# A nanobody against a Streptomyces epimerase/dehydratase, substitution by substitution

A tryptophan sits in a loop of the target, an NAD-dependent epimerase/dehydratase family protein from Streptomyces, and both CDR1 and CDR3 of the starting nanobody lean on it. Around it lie a glycine-containing turn, a short strand and some largely hydrophobic helical surface.

Target sequence: MSVLRPHLVYGPGDRWFVPALALLARRVPTWSRGPSALGSVVHVDDLARAVSALAVPDGPSGTDGVYHVAHPRPEPMREVVATVCRELGTPPPDGAVPVEEFRSLTARALPGLSEHQVDLIVQDHWYDTSRVWRDAGVTPGAGFRERFTDCSDWYRDHLSGLPARE

Starting nanobody, 122 residues: QVQLVESGGGLVQAGASLRLSCAASGSISDSYIILMGWYRQAPGKQRELVAAILSASGSTNYADSVKGRFTISRDRAKNMVYLQMNSLKPEDTAVYYCNFLAFGPFSAFESWGQGTQVTVSS

Here is the predicted structure of the unmutated complex.
Amino acid sequence: MSVLRPHLVYGPGDRWFVPALALLARRVPTWSRGPSALGSVVHVDDLARAVSALAVPDGPSGTDGVYHVAHPRPEPMREVVATVCRELGTPPPDGAVPVEEFRSLTARALPGLSEHQVDLIVQDHWYDTSRVWRDAGVTPGAGFRERFTDCSDWYRDHLSGLPARE
Amino acid sequence: QVQLVESGGGLVQAGASLRLSCAASGSISDSYIILMGWYRQAPGKQRELVAAILSASGSTNYADSVKGRFTISRDRAKNMVYLQMNSLKPEDTAVYYCNFLAFGPFSAFESWGQGTQVTVSS
């Protein structure tokens, strides 16, 4: 029996991850000091392709196990945020503050984000995901930086429908 | 929490047809759904995909053993997914499970039904 663990999911229908990054960049326009954290991200269409193909575990090698589902190449989270800003027309963050100050600023600006969700942005949180693609027999598409533009119209429409902040 | 309820199973003779239905609770919006599917598990076997449909494109995927006999379809307004099973064979005997893959915060999650028994006698 296999357990699927999708990681940071983006693309049409994502009302949480990329919108949170876009709001964060607007309200906390600074980086967390230090090297960029690496994160595992997956486009929703690649996730669906992997899940639907993987559900045929007739290969007896399919003993119990956990599948991490994300693009094989972890992304620098600074590059993810910068790509979101560029495609959505928001100024990218500038400068840097110590990580604890960044957490404090973020907690005030986006109180709906849990501490774990902030950690996904500022701490390494990535996995070797080669197994899911091999076992599903599916080639993943392009990575976040190359593929995000394909969903930018969806995100612009979604964000324009949200109430304006004061 | 999404709850899925399957219906339409039963005992039939080889060559007959059945239509399975799966209803999702009203707590999930159609716009959150990524993938809907039917899986089956025969006694002593691992669960296997039968058919899946991608919510956005409507593209379908079928196990080789059911191609040409089974058809997956959906009703977007009701968050329903159906499996039309024609030309049933004894080998199709299994518990059939409905599955949804949907967006959640920063990730996605699967929901499974309790299953409905299909028994095909020779």

All structures and binding effects here are computed, and none is measured. Each round makes one substitution in the running best, initially the starting nanobody.

## Round 1: F to L at position 106

Once F to L at position 106 is in place, predicted binding loosens. In CDR3, F106 lies among target L8, W16, F17, A20, L113 and Q117. Leucine reaches target L120 but retains only F17 and Q117, so it probably underfills this pocket. Phenylalanine stays.

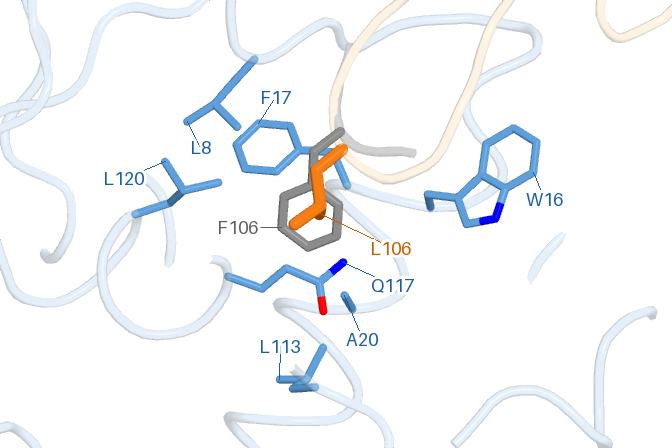
F to L at position 106, old side chain gray and new orange, with target residues including W16, F17, Q117 and L120 in blue. Only one of the repeated predictions is pictured each time, with dashes for its possible hydrogen bonds; the text follows the consensus of the predictions, so the two can differ.

## Round 2: A to P at position 108

With A to P at position 108, predicted binding suffers badly. This CDR3 alanine rests on target P6, whereas the proline variant cannot be placed reliably. Proline may distort the loop's backbone, though there are no contacts to confirm it. Alanine is kept.

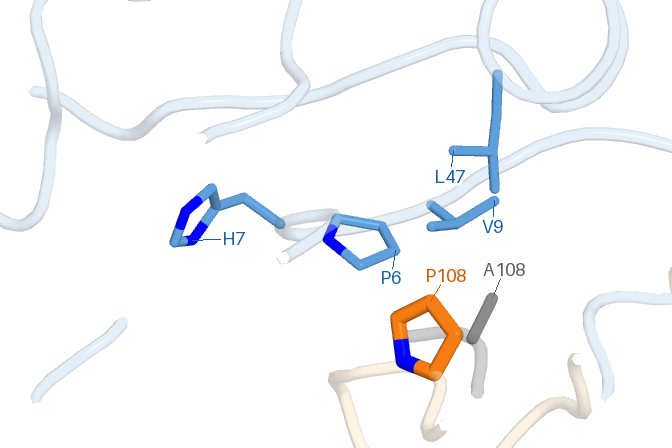
A to P at position 108, with target P6, H7, V9 and L47.

## Round 3: I to W at position 34

The variant with I to W at position 34 seems, as modelled, to bind less strongly than the running best. In CDR1, I34 touches target V44, while tryptophan finds no stable partner and the pose shifts. Binder I33 picks up target V9, G13 and D14, but binder S31 and Y32 lose their hold around target R15 and W16. The indole is probably too bulky, and isoleucine remains.

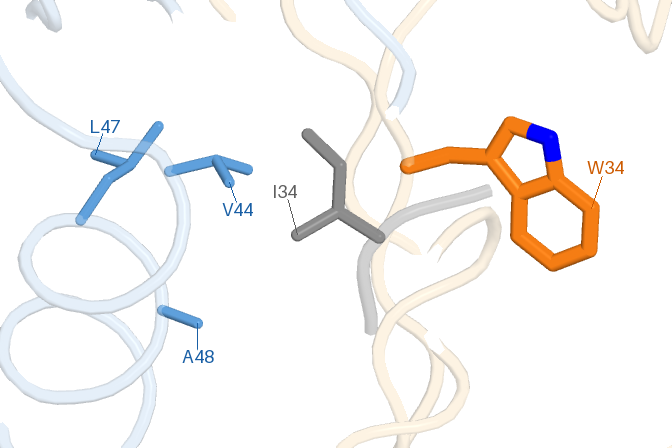
I to W at position 34, with target V44, L47 and A48.

## Round 4: S to L at position 107

The mutant with S to L at position 107 is expected to bind less avidly. The CDR3 serine hydrogen-bonds to the backbone of target P6. Leucine trades that bond for packing against target H7 and L8, and new contacts elsewhere with target A48 and S52 apparently do not compensate. Serine is retained.

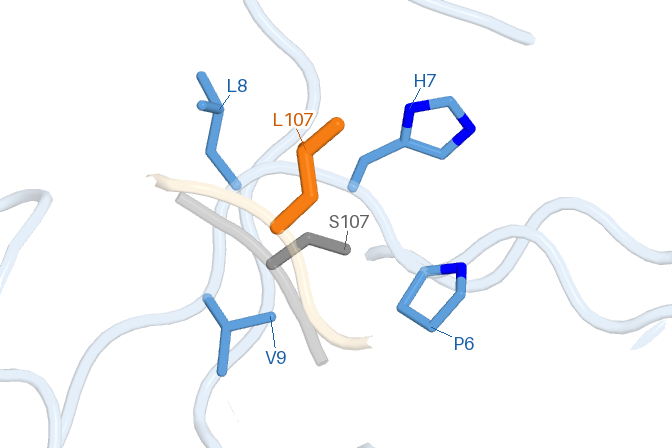
S to L at position 107, with target P6, H7, L8 and V9.

## Round 5: A to W at position 108

If A to W is made at position 108, predicted binding is compromised. Alanine touches only target P6; tryptophan adds L4, R5, V9, L47, V69 and a hydrogen bond to the H7 backbone. However, binder S107 loses its bond to target P6, suggesting that the extra bulk displaces the loop. Alanine stays.

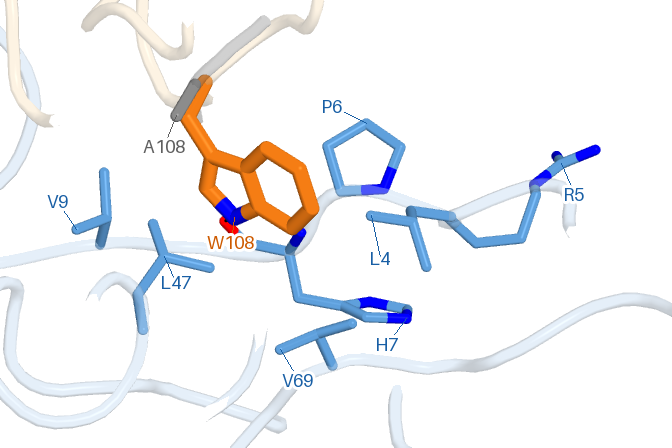
A to W at position 108, with target residues including L4, P6, H7 and L47.

## Round 6: Y to N at position 32

Once Y to N at position 32 is made, the nanobody is predicted to bind about as before. The CDR1 tyrosine lies against target R15 and W16. Asparagine instead hydrogen-bonds to R15, while binder N61 gains a bond to the target S52 backbone. The exchange looks even, and the running best keeps tyrosine.

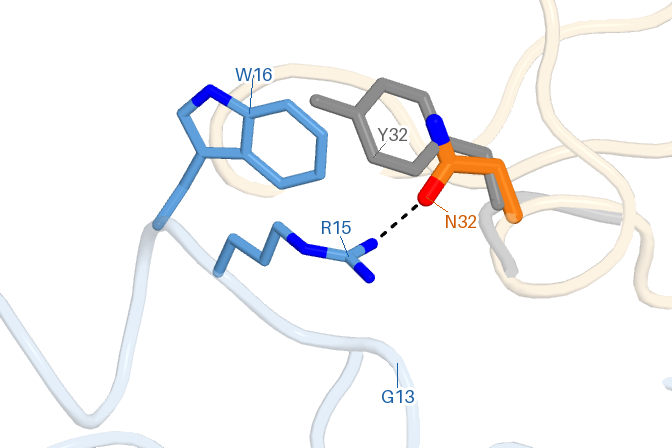
Y to N at position 32, with target G13, R15 and W16.

## Round 7: F to W at position 106

With F to W at position 106, computed binding improves. Tryptophan keeps all of phenylalanine's partners, extends to target L120 and I121, and hydrogen-bonds to the target W16 backbone. The indole plausibly fills the pocket better while offering a donor that phenylalanine lacks. W106 joins the running best.

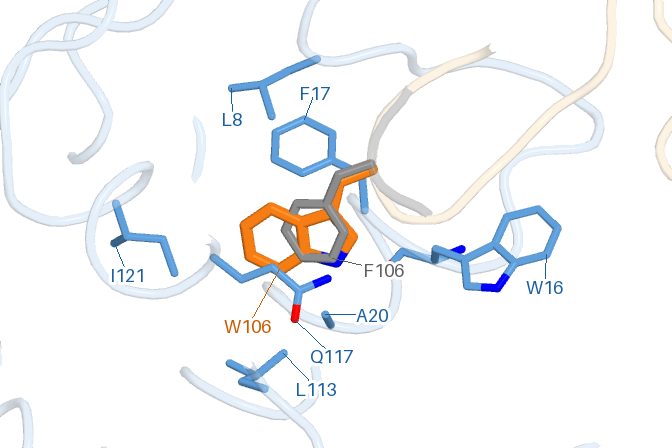
F to W at position 106, with target residues including L8, W16, F17 and I121.

## Round 8: W to T at position 106

The variant with W to T at position 106 appears, in the prediction, to bind far less strongly. Where tryptophan spans the pocket from target L8 to I121, threonine yields no dependable binding arrangement. A short polar side chain presumably cannot anchor the loop, and tryptophan remains.

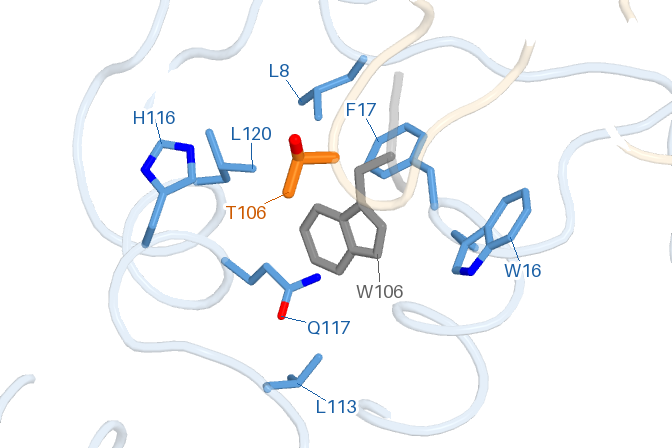
W to T at position 106, with target residues including L8, W16, F17 and L120.

## Round 9: F to A at position 103

The mutant with F to A at position 103 is expected to bind much less avidly. In CDR3, F103 covers the target turn from P12 to D14, along with V9, W16 and V44. With alanine the complex cannot be modelled convincingly, probably because a methyl group falls short of this surface. The substitution is dropped.

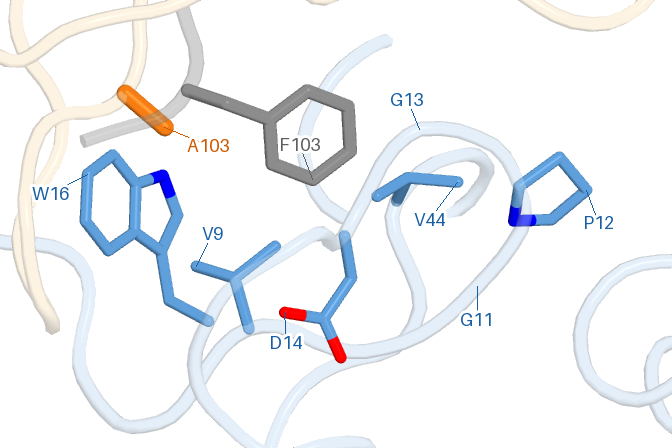
F to A at position 103, with target residues including P12, G13, W16 and V44.

## Round 10: W to H at position 106

If W to H is made at position 106, predicted binding is severely compromised. Histidine holds none of tryptophan's pocket contacts steadily, although binder L54 gains target A48. A ring with a donor seems insufficient without size and hydrophobicity. Tryptophan is kept.

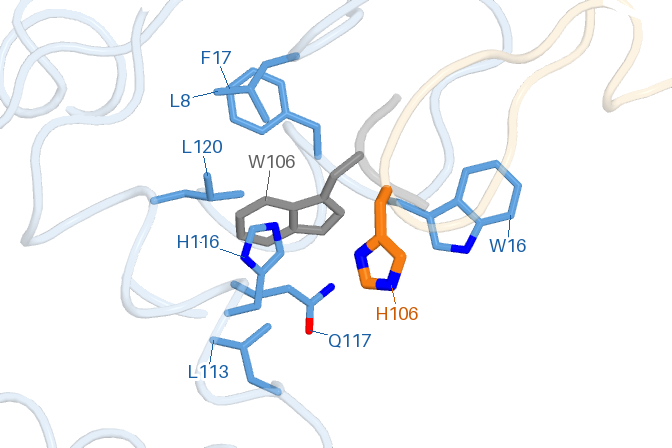
W to H at position 106, with target residues including W16, F17, L113 and Q117.

## Round 11: A to V at position 108

Once A to V at position 108 is in place, modelled binding loosens. Valine adds target V9 and L47 to alanine's P6 contact, and binder L54 gains target A48. Yet binder L101 leaves target V51, and binder S107 again loses its bond to P6. Even modest bulk seems to disturb the neighbouring serine, and alanine stays.

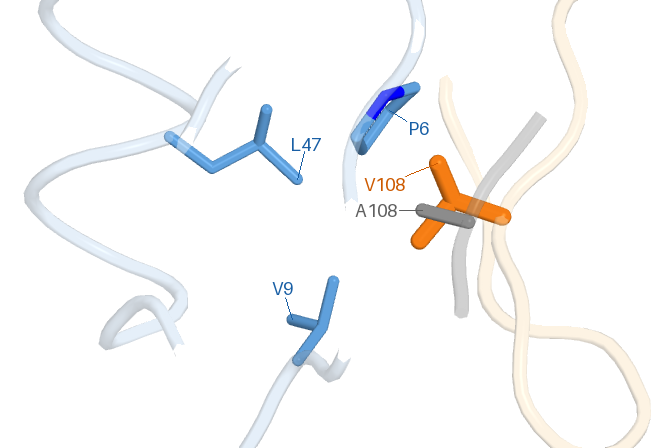
A to V at position 108, with target P6, V9 and L47.

## Round 12: F to R at position 103

With F to R at position 103, predicted binding improves. Arginine gives up target V9, D14 and V44, but still lies against G13 and W16 and now hydrogen-bonds to the P12 backbone. Binder I34 and L54 also gain target A48, and binder A52 meets target S52. Taken with the alanine result, this suggests that reach matters more than aromaticity, with guanidinium suiting an exposed carbonyl. R103 is carried forward.

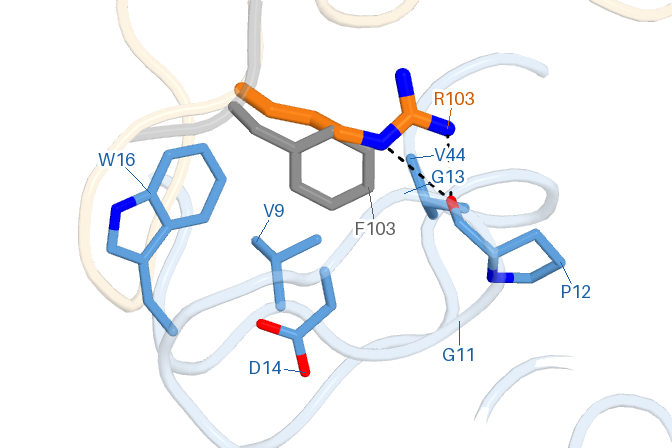
F to R at position 103, with target residues including P12, G13, D14 and W16.

## Round 13: S to G at position 107

The variant with S to G at position 107 seems, as computed, to bind far less strongly. Serine now bonds to the backbones of target P6 and H7, while glycine only grazes H7 and V9. Binder W106 also loses its backbone bond to target V9, though binder S31 gains a bond to target R15. Serine probably holds CDR3 in register along the strand, and it is retained.

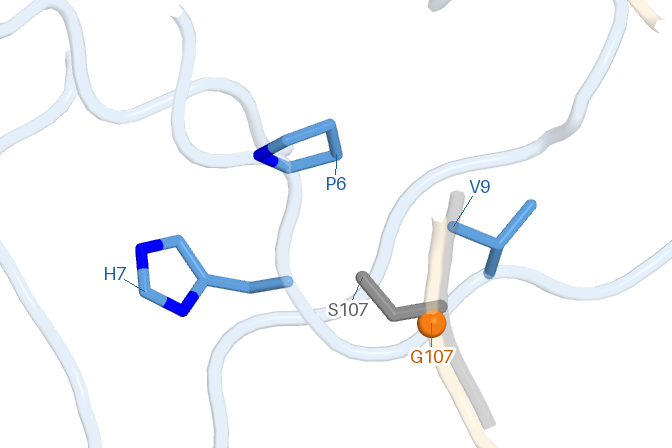
S to G at position 107, with target P6, H7 and V9.

## Round 14: L to I at position 54

The mutant with L to I at position 54 is expected to bind more avidly. Both isomers sit in CDR2 against target A48 and S52, so the local contacts do not explain the gain. Elsewhere, binder L35 gains target S52 and binder R47 forms a salt bridge with target D58, perhaps through a subtle reseating. I54 enters the running best.

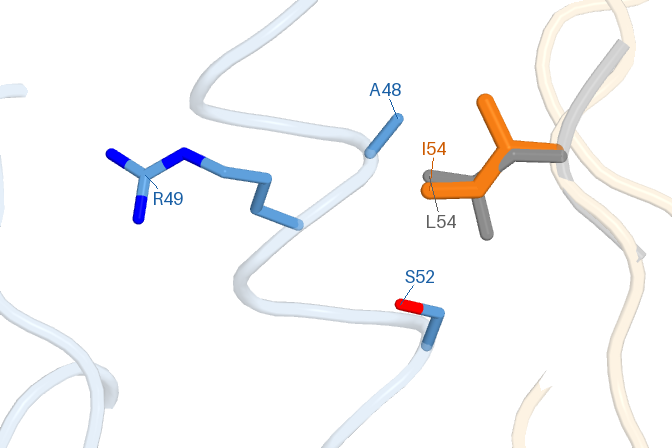
L to I at position 54, with target A48, R49 and S52.

## Round 15: L to F at position 35

If L to F is made at position 35, computed binding is badly compromised. Either CDR1 side chain touches target V51 and S52, but with phenylalanine the framework loosens: binder Q46 loses its bond to target G59, and binder L49 its backbone bond and packing with target A55. The ring may prop the nanobody away from the helix. Leucine stays.

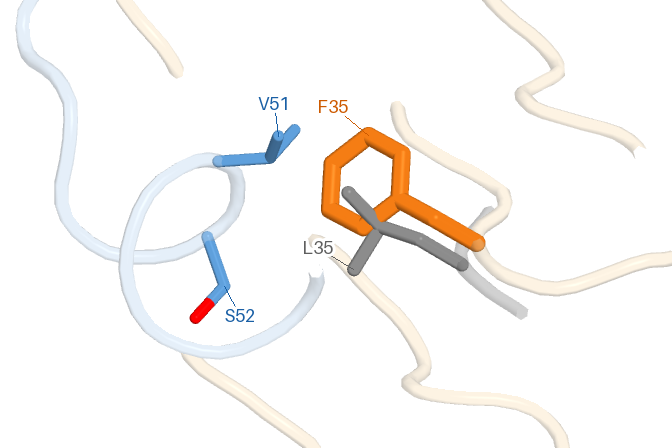
L to F at position 35, with target V51 and S52.

## Round 16: P to H at position 105

Once P to H at position 105 is made, predicted binding is much looser. The CDR3 proline rests on target W16, whereas histidine makes no lasting contact. Binder Y32, Q46 and R47 also lose interactions with target R15, G59 and D58, respectively. Such scattered losses suggest that proline shapes the loop and thereby the whole approach. It is kept.

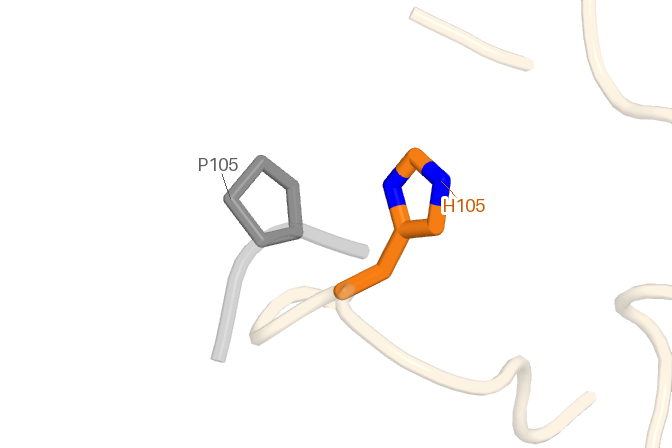
P to H at position 105, with the old binder laid onto the new pose and no target residue near enough to draw.

## Round 17: L to R at position 35

With L to R at position 35, modelled binding suffers greatly. Leucine sits against target V51 and S52, while arginine merely brushes V51. Binder Y39 loses target P57, and binder Q46 loses target V56 and G59. As with phenylalanine, a larger side chain seems to unseat the framework, and leucine remains.

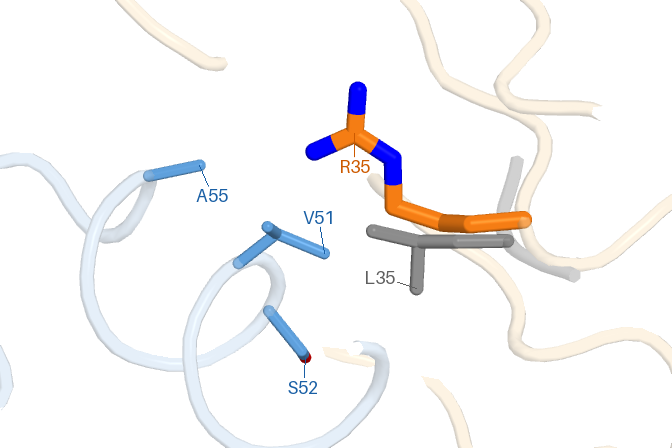
L to R at position 35, with target V51, S52 and A55.

## The final design: F to W at 106, F to R at 103 and L to I at 54

The overall best design carries these three substitutions. It is predicted to bind far better than the start, with a confidently modelled interface.

Final sequence: QVQLVESGGGLVQAGASLRLSCAASGSISDSYIILMGWYRQAPGKQRELVAAIISASGSTNYADSVKGRFTISRDRAKNMVYLQMNSLKPEDTAVYYCNFLARGPWSAFESWGQGTQVTVSS

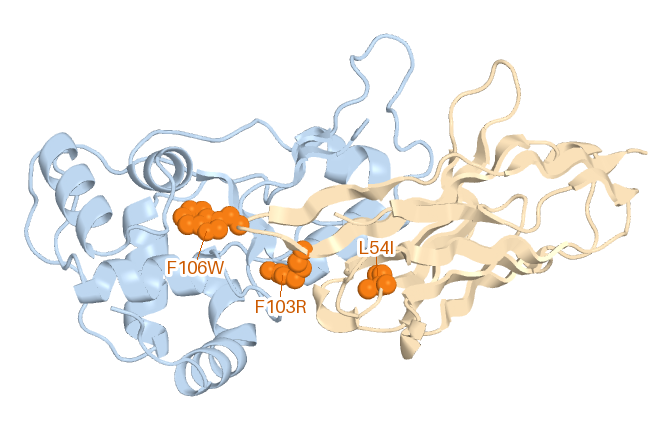
The whole final complex, target pale blue and binder pale orange, with side chains that differ from the start as orange spheres.

## What this target wants from a binder

The predictions favor an interface carried by CDR3. Binder position 106 wants a large hydrophobic ring, best supplied by tryptophan, in the pocket beside target W16 and F17. Position 103 wants reach, preferably arginine bonding to the target P12 backbone. Proline at 105, serine at 107 and a small alanine at 108 appear to hold the loop against target W16 and the strand backbone.

Along the target helix from V44 to S52, the predictions favor medium aliphatic side chains: isoleucine at binder positions 34 and 54, and leucine at 35. These are compatible with framework Q46, R47 and L49 engaging the target loop beyond. Binder position 32 accepts either tyrosine or asparagine.

They disfavor smaller residues at 106, truncation at 103, replacing P105 or S107, proline at 108, and added bulk at 34, 35 or 108. Extra packing is a poor bargain in these models when it costs the serine its hydrogen bond to the target backbone.